# Designing a minibinder against the response regulator NasT

This site on NasT, a response regulator from unclassified Lachnospiraceae, poses a problem of mixed chemistry. Isoleucines and a phenylalanine lie among amides, hydroxyls and charged side chains, so a binder must cover nonpolar surface while replacing the hydrogen bonds that polar groups would otherwise make with water.

Target sequence: MGSVILAIPNQQTAGKISEILSRHDYTPDAMCMLGSEVLRAAGSYDYGVVIMTRRLRDMSYTELYEYLPEHFQLLVITSETDDYRPRDGLLRLSSPFKSSDLINTVDMMFSSLEGAVKKKRKPQRSLEDKMKIDKAKLLLMDRNDMTEPEAFRYIQKTSMDMGRTMVESAEMILMLNWDR

Starting binder, 76 residues: NNESGDFTLADLLAFEDFGIVFGLMSDEEQKEFIKVFESMTDKDKRLFVRMFLNNELDFSDGTTAEDQKAKVLAAQ

Predicted structure:
């Protein structure tokens, strides 16, 4: 089934949200303190929802969104209304909210994800960008004996370390290794 | 900065994490919390906030507003 990853640094808040989610069959599969932990955990599941606050110690929700695998959607809980830009797979839940608001939002996100999984391969908007990332993964798998999850995590970590997008990192990997 | 006057419920709700926890309470739990919180002195309200931010309070099911107040009073 789908996964739930919770990344809320305040333990009292995380605990309360976890209790409500669990009562509705959304028991968190991972509870993280850092965005890097979220990204690592997301690599272990087929698809899911990340629920987080606006900022973690190591990254903001916008930074995490850029690195998040496409089979994950991000729900950001915040009272702030500044500079939110709608994006595919990124939703905001404005605090304060009722437990029903949380559950209905998560239900909707999983309904969308499960529809996309069943249609599978009807996926990415930027096909060229996806192809570059896929090519970089295949290169790493073939030349460096990585599994696909390892290759994805390598590109993801490289992107985070260098402050680049996944596509930019993929382009660098392809360029540096095009000679063989 | 220091804002003079008594610490209010609005001040407490401005802490985003508390706003989340409060919103997740049932209507009855919210009313009881408000009643208990407003019965507290300004000093105790401020200590409540400090304890919340330091993860020293418990909001799991079965914990009441009176339990929270008792914990604040015991911490003095």
């Amino acid at each position: 089934m789908g996964s739930v990853i919770l990344a809320i640094p305040n333990q009292q808040t995380a605990g309360k949200i976890s209790e409500i989610l669990s009562r509705h069959d959304y028991t968190p599969d991972a509870m993280c303190m850092l965005g890097s932990e979220v990204l690592r955990a997301a690599g272990s599941y087929d698809y899911g929802v990340v629920i987080m606050t606006r900022r973690l110690r190591d990254m903001s929700y916008t930074e995490l969104y850029e690195y998040l695998p496409e089979h994950f959607q991000l729900l950001v809980i915040t009272s702030e209304t500044d500079d939110y830009r709608p994006r595919d797979g990124l939703l905001r839940l404005s605090s304060p909210f009722k437990s029903s608001d949380l559950i209905n939002t998560v239900d909707m996100m999983f309904s969308s994800l499960e529809g996309a999984v069943k249609k599978k391969r009807k996926p990415q908007r930027s096909l060229e960008d996806k192809m570059k990332i896929d090519k970089a993964k295949l290169l790493l798998m073939d030349r460096n004996d990585m599994t696909e999850p390892e290759a994805f995590r390598y590109i993801q970590k490289t992107s985070m370390d260098m402050g680049r997008t996944m596509v930019e990192s993929a382009e660098m990997i392809l360029m540096l290794n095009w000679d063989r | 900065n220091n804002e003079s006057g008594d610490f209010t419920l609005a001040d407490l709700l401005a802490f985003e994490d508390f706003g989340i926890v409060f919103g997740l309470m049932s209507d009855e739990e919210q009313k009881e919390f408000i009643k208990v919180f407003e019965s507290m002195t300004d000093k105790d309200k401020r200590l409540f906030v400090r304890m919340f931010l330091n993860n020293e309070l418990d909001f799991s099911d079965g914990t009441t507003a009176e339990d929270q107040k008792a914990k604040v009073l015991a911490a003095q």

All structures here are predicted, and the outcomes are computed from them rather than measured. Each round makes substitutions in the reference, the best design so far, and is compared with it. Residues belong to the binder unless marked as the target's.

## Round 1: D17S

D17S ranks far worse than the starting design. In helix 2, D17 rests against target N10 and hydrogen-bonds to target T13 through both side chain and backbone. The serine variant cannot be placed reliably on the target. Serine may be too short to make the same contacts, and aspartate stays.

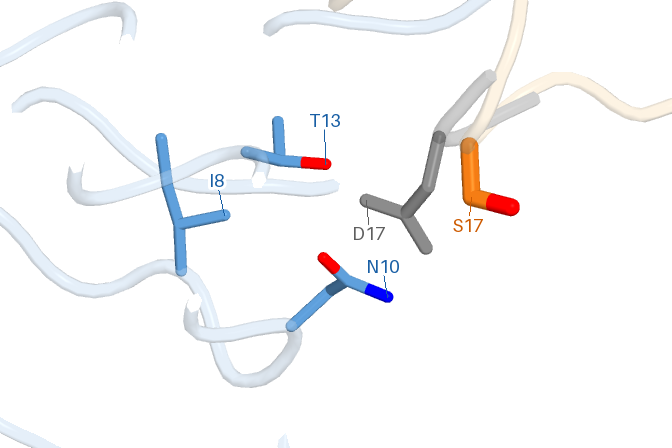
D17S beside target I8, N10 and T13, with the old side chain gray, the new one orange and target residues blue. Throughout, dashed lines are the polar contacts of just the one model drawn; only those that persist from model to model count as bonds in the text.

## Round 2: L24K and D61R

Together, L24K and D61R come out far behind in the prediction. L24, in helix 2, lies against target K16, I17, I20, F97 and S99, while loop residue D61 forms salt bridges with target K16 and R23. The variant has no dependable binding geometry. Burying a lysine in a largely nonpolar patch and facing positive charges with arginine could each be costly, but their effects cannot be separated. Neither is kept.

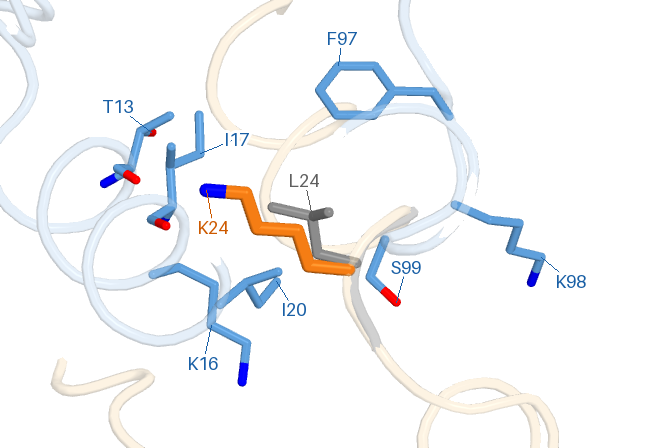
L24K among target K16, I17, I20, F97 and S99.

## Round 3: G19R

G19R is predicted to bind much more tightly. The glycine in helix 2 only grazes target P96, whereas arginine hydrogen-bonds to target S79 and S95. Its long side chain apparently brings donors within reach of these loop serines, outweighing the loss of a hydrogen bond from E16 to target T78. This variant becomes the reference.

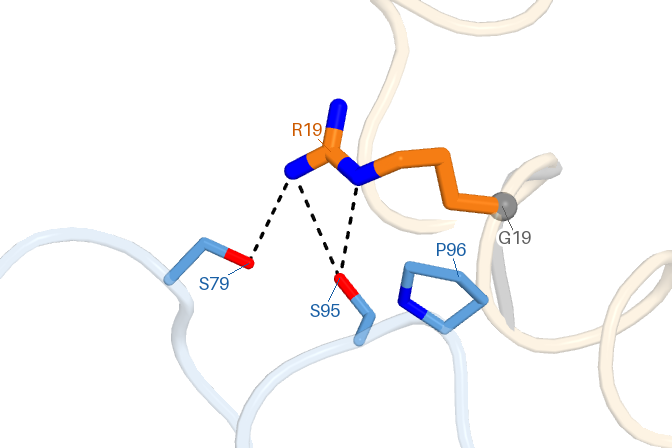
G19R with target S79, S95 and P96.

## Round 4: E56Y

E56Y is computed to be strongly unfavorable. Loop residue E56 hydrogen-bonds to target Q12 through its backbone, and with tyrosine the prediction finds no convincing complex. A backbone contact does not explain this loss, though a bulky ring might alter the loop's shape. Glutamate remains.

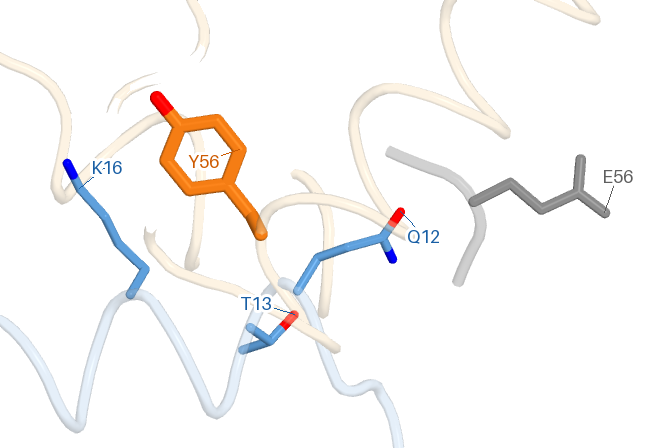
E56Y near target Q12, T13 and K16.

## Round 5: D17N

D17N ranks about level with the reference. Asparagine keeps the contact with target N10 and the side-chain and backbone hydrogen bonds to target T13. Given the serine result, size and hydrogen-bonding geometry seem to matter more here than negative charge. The reference is unchanged.

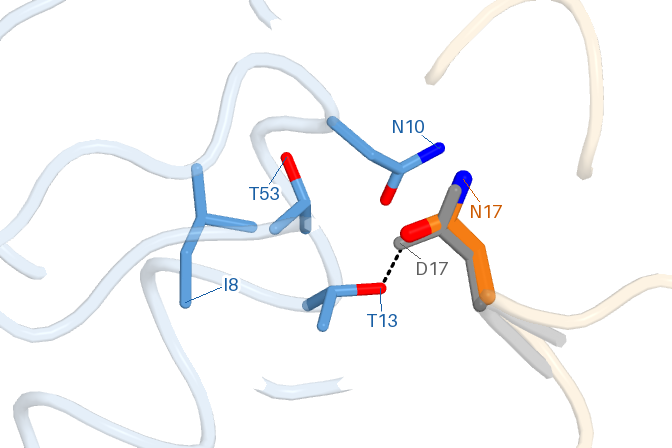
D17N with target I8, N10, T13 and T53.

## Round 6: F52Y and D61N

The pair F52Y and D61N is predicted to bind far more weakly. F52, in helix 4, leans on target Q12 and hydrogen-bonds to it through the backbone, while D61 pairs with target K16 and R23. The variant's placement is too uncertain to read contacts from. The added ring hydroxyl, the lost charge or both could be responsible, and the pair is dropped.

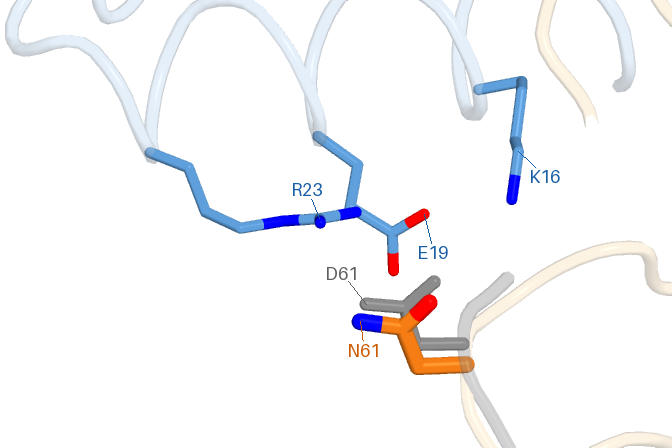
D61N beside target K16, E19 and R23.

## Round 7: D17N and N55D

With D17N and N55D, the design comes out ahead in the prediction. N17 still touches target N10 and hydrogen-bonds to target T13, although its backbone bond is gone. In the loop, N55 contacts target N10 and bonds to the backbone of target Q11. D55 keeps these interactions, settles against target Q11 and Q12, and adds hydrogen bonds to the latter's backbone and side chain.

A carboxylate suits the exposed backbone NH groups at the start of a helix, where these glutamines sit. Since D17N alone is neutral, N55D probably supplies the gain, though it is tested only alongside N17. Both substitutions enter the reference.

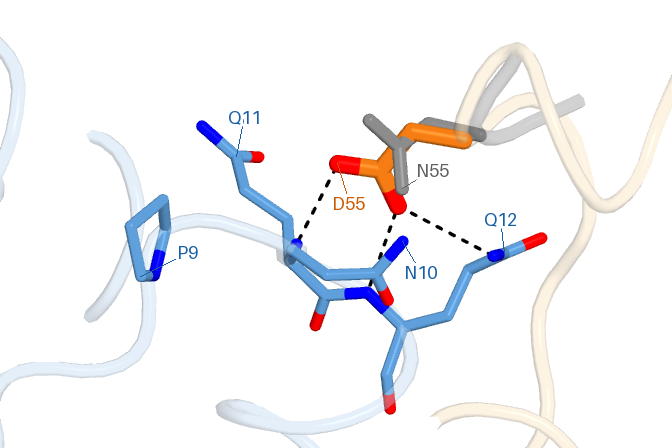
N55D with target P9, N10, Q11 and Q12.

## Round 8: N17G

N17G ranks far worse. The contacts with target N10 and T13 disappear, and the binder shifts so that the glycine backbone bonds to target D134. E16 and R19 lose their hydrogen bonds to target S79, and D55 no longer rests on target Q12. Removing the side chain probably costs an anchor and may also loosen helix 2. Asparagine stays.

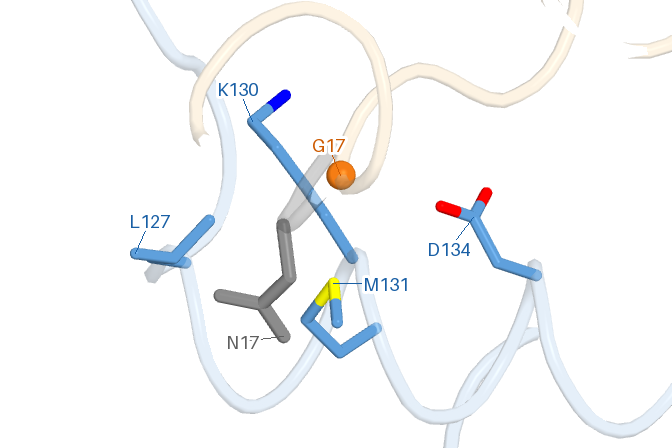
N17G with target L127, K130, M131 and D134.

## Round 9: E16D

E16D makes essentially no difference to the ranking. From helix 2, glutamate reaches the backbone of target S79, while the shorter aspartate makes no lasting contact. R19 also loses its bond to target S79, and I20 its contact with target I17. These particular interactions therefore seem dispensable, but the reference keeps E16.

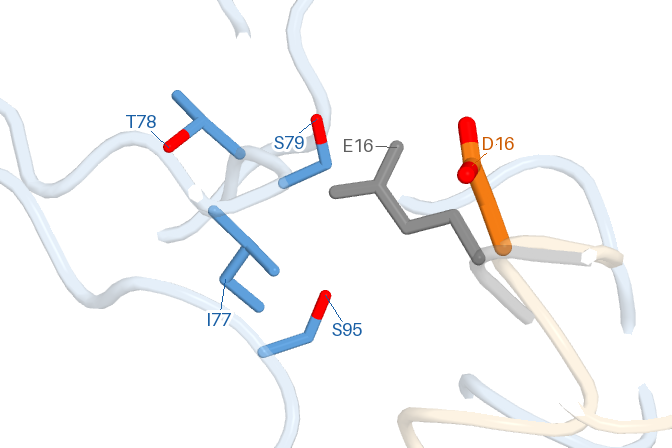
E16D near target I77, T78, S79 and S95.

## Round 10: L57I

L57I comes out far behind in the prediction. The backbone of loop residue L57 hydrogen-bonds to target Q12, which isoleucine only brushes. D55 loses its contact with target N10 and its bond to the backbone of target Q11, and I20 parts from target I17. Isoleucine is similarly hydrophobic but branches next to the backbone, which may distort the loop. It is not adopted.

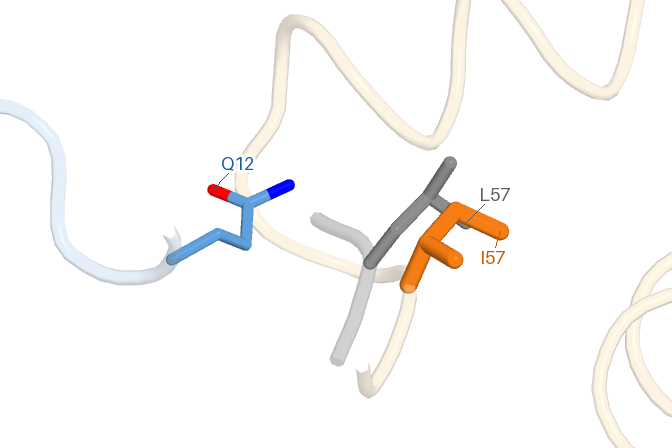
L57I beside target Q12.

## Round 11: I34L

I34L is computed to be roughly neutral. Neither side chain at this helix 3 position makes sustained contact with the target, and a conservative change away from the interface is plausibly easy to accommodate. I34 is retained.

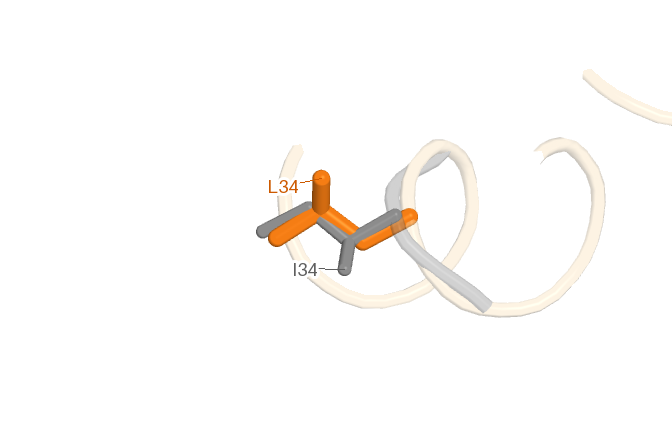
I34L, with no target residue close enough to be drawn.

## Round 12: L57K

L57K is predicted to bind more weakly. The binder moves, and positions 57 and 52 both lose their backbone bonds to target Q12. R19 gives up its bond to target S79, and I20 its contact with target I17. New contacts from M51 to target N10 and Q12, and a backbone bond from N17 to target T13, apparently do not compensate. A charged side chain may support the loop less well than leucine, which stays.

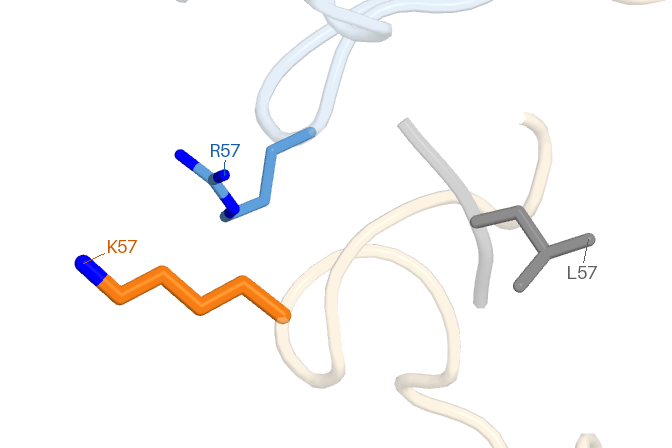
Binder L57K with target R57.

## Round 13: L57F

L57F ranks about the same as the reference. Phenylalanine preserves the backbone hydrogen bond to target Q12 and also lies against that residue. Like leucine, it is hydrophobic and unbranched at the beta carbon, which may be what the loop requires. The added contact brings no clear gain, so L57 remains.

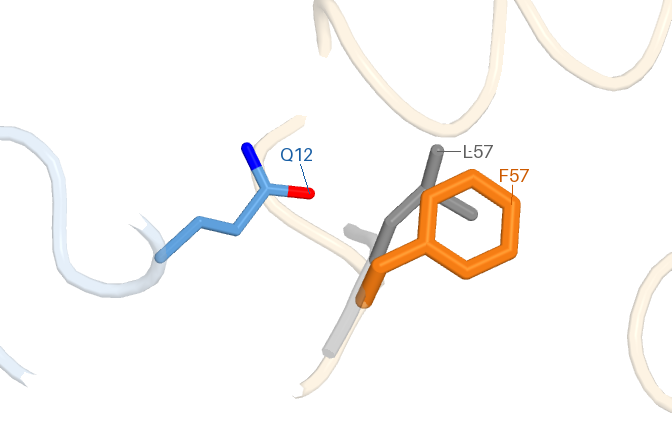
L57F beside target Q12.

## Round 14: F52E

F52E is computed to be highly unfavorable. Phenylalanine provides close contact and a backbone bond with target Q12, while the glutamate variant yields no trustworthy arrangement of the two chains. Glutamate could in principle hydrogen-bond to glutamine, so the result suggests that the nonpolar ring matters, either at the interface or within the binder's fold. F52 is kept.

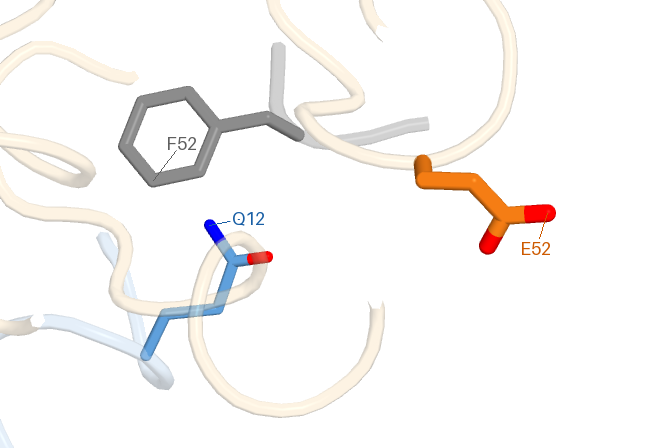
F52E beside target Q12.

## Round 15: D42Q and D61A

Combined, D42Q and D61A rank worse. Position 42, in helix 4, has no persistent target contact before or after. A61 keeps the backbone bond to target E19 and removes the like-charge pairing with it, but loses side-chain contact there and the salt bridge to target R23. That lost bridge is a plausible cause, although neither substitution is tested alone. Both are discarded.

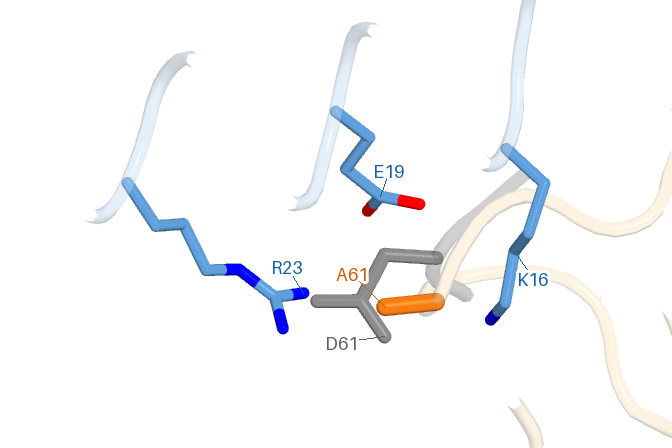
D61A with target K16, E19 and R23.

## Round 16: L57N

L57N falls far behind in the prediction. The backbone bond to target Q12 is lost and the binder changes position, breaking the bonds from E16 and R19 to target S79 and separating I20 from target I17. A small polar side chain may fail to hold the loop in shape, consistent with a need for hydrophobic bulk without beta branching. The reference stands.

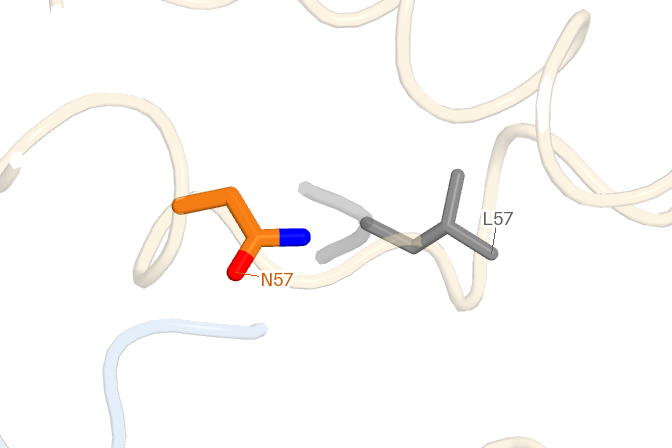
L57N, with no target residue close enough to be drawn.

## What the target wants from a binder

The best design overall is the one from round 7, carrying D17N, G19R and N55D. It ranks far better than the start, and its interface is predicted with confidence.

Final sequence: NNESGDFTLADLLAFENFRIVFGLMSDEEQKEFIKVFESMTDKDKRLFVRMFLNDELDFSDGTTAEDQKAKVLAAQ

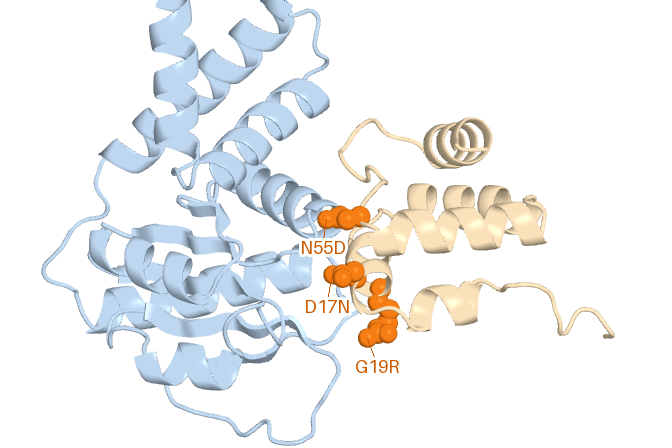
The final complex, with the target pale blue, the binder pale orange and the side chains that differ from the start as orange spheres.

Along helix 2, the predictions favor arginine at position 19, reaching target S79, S95 and P96, and aspartate or asparagine at 17, meeting target N10 and T13. Serine and glycine at 17 are strongly disfavored. I20, V21 and L24 supply the nonpolar face over target T13, I17, I77 and F97, though none is varied alone. Positions 16 and 34 tolerate the conservative changes tried.

The other part of the interface centers on target Q12, held by F52, D55, E56, L57 and F59, often through their backbones. Here the predictions favor phenylalanine at 52, aspartate at 55, glutamate over tyrosine at 56, and leucine or phenylalanine at 57. They argue against glutamate at 52 and against beta-branched, polar or charged residues at 57, so a side chain can matter even where the contact runs through the backbone. Keeping position 24 nonpolar and position 61 acidic, facing target R23, also appears favored, although that evidence comes only from paired substitutions.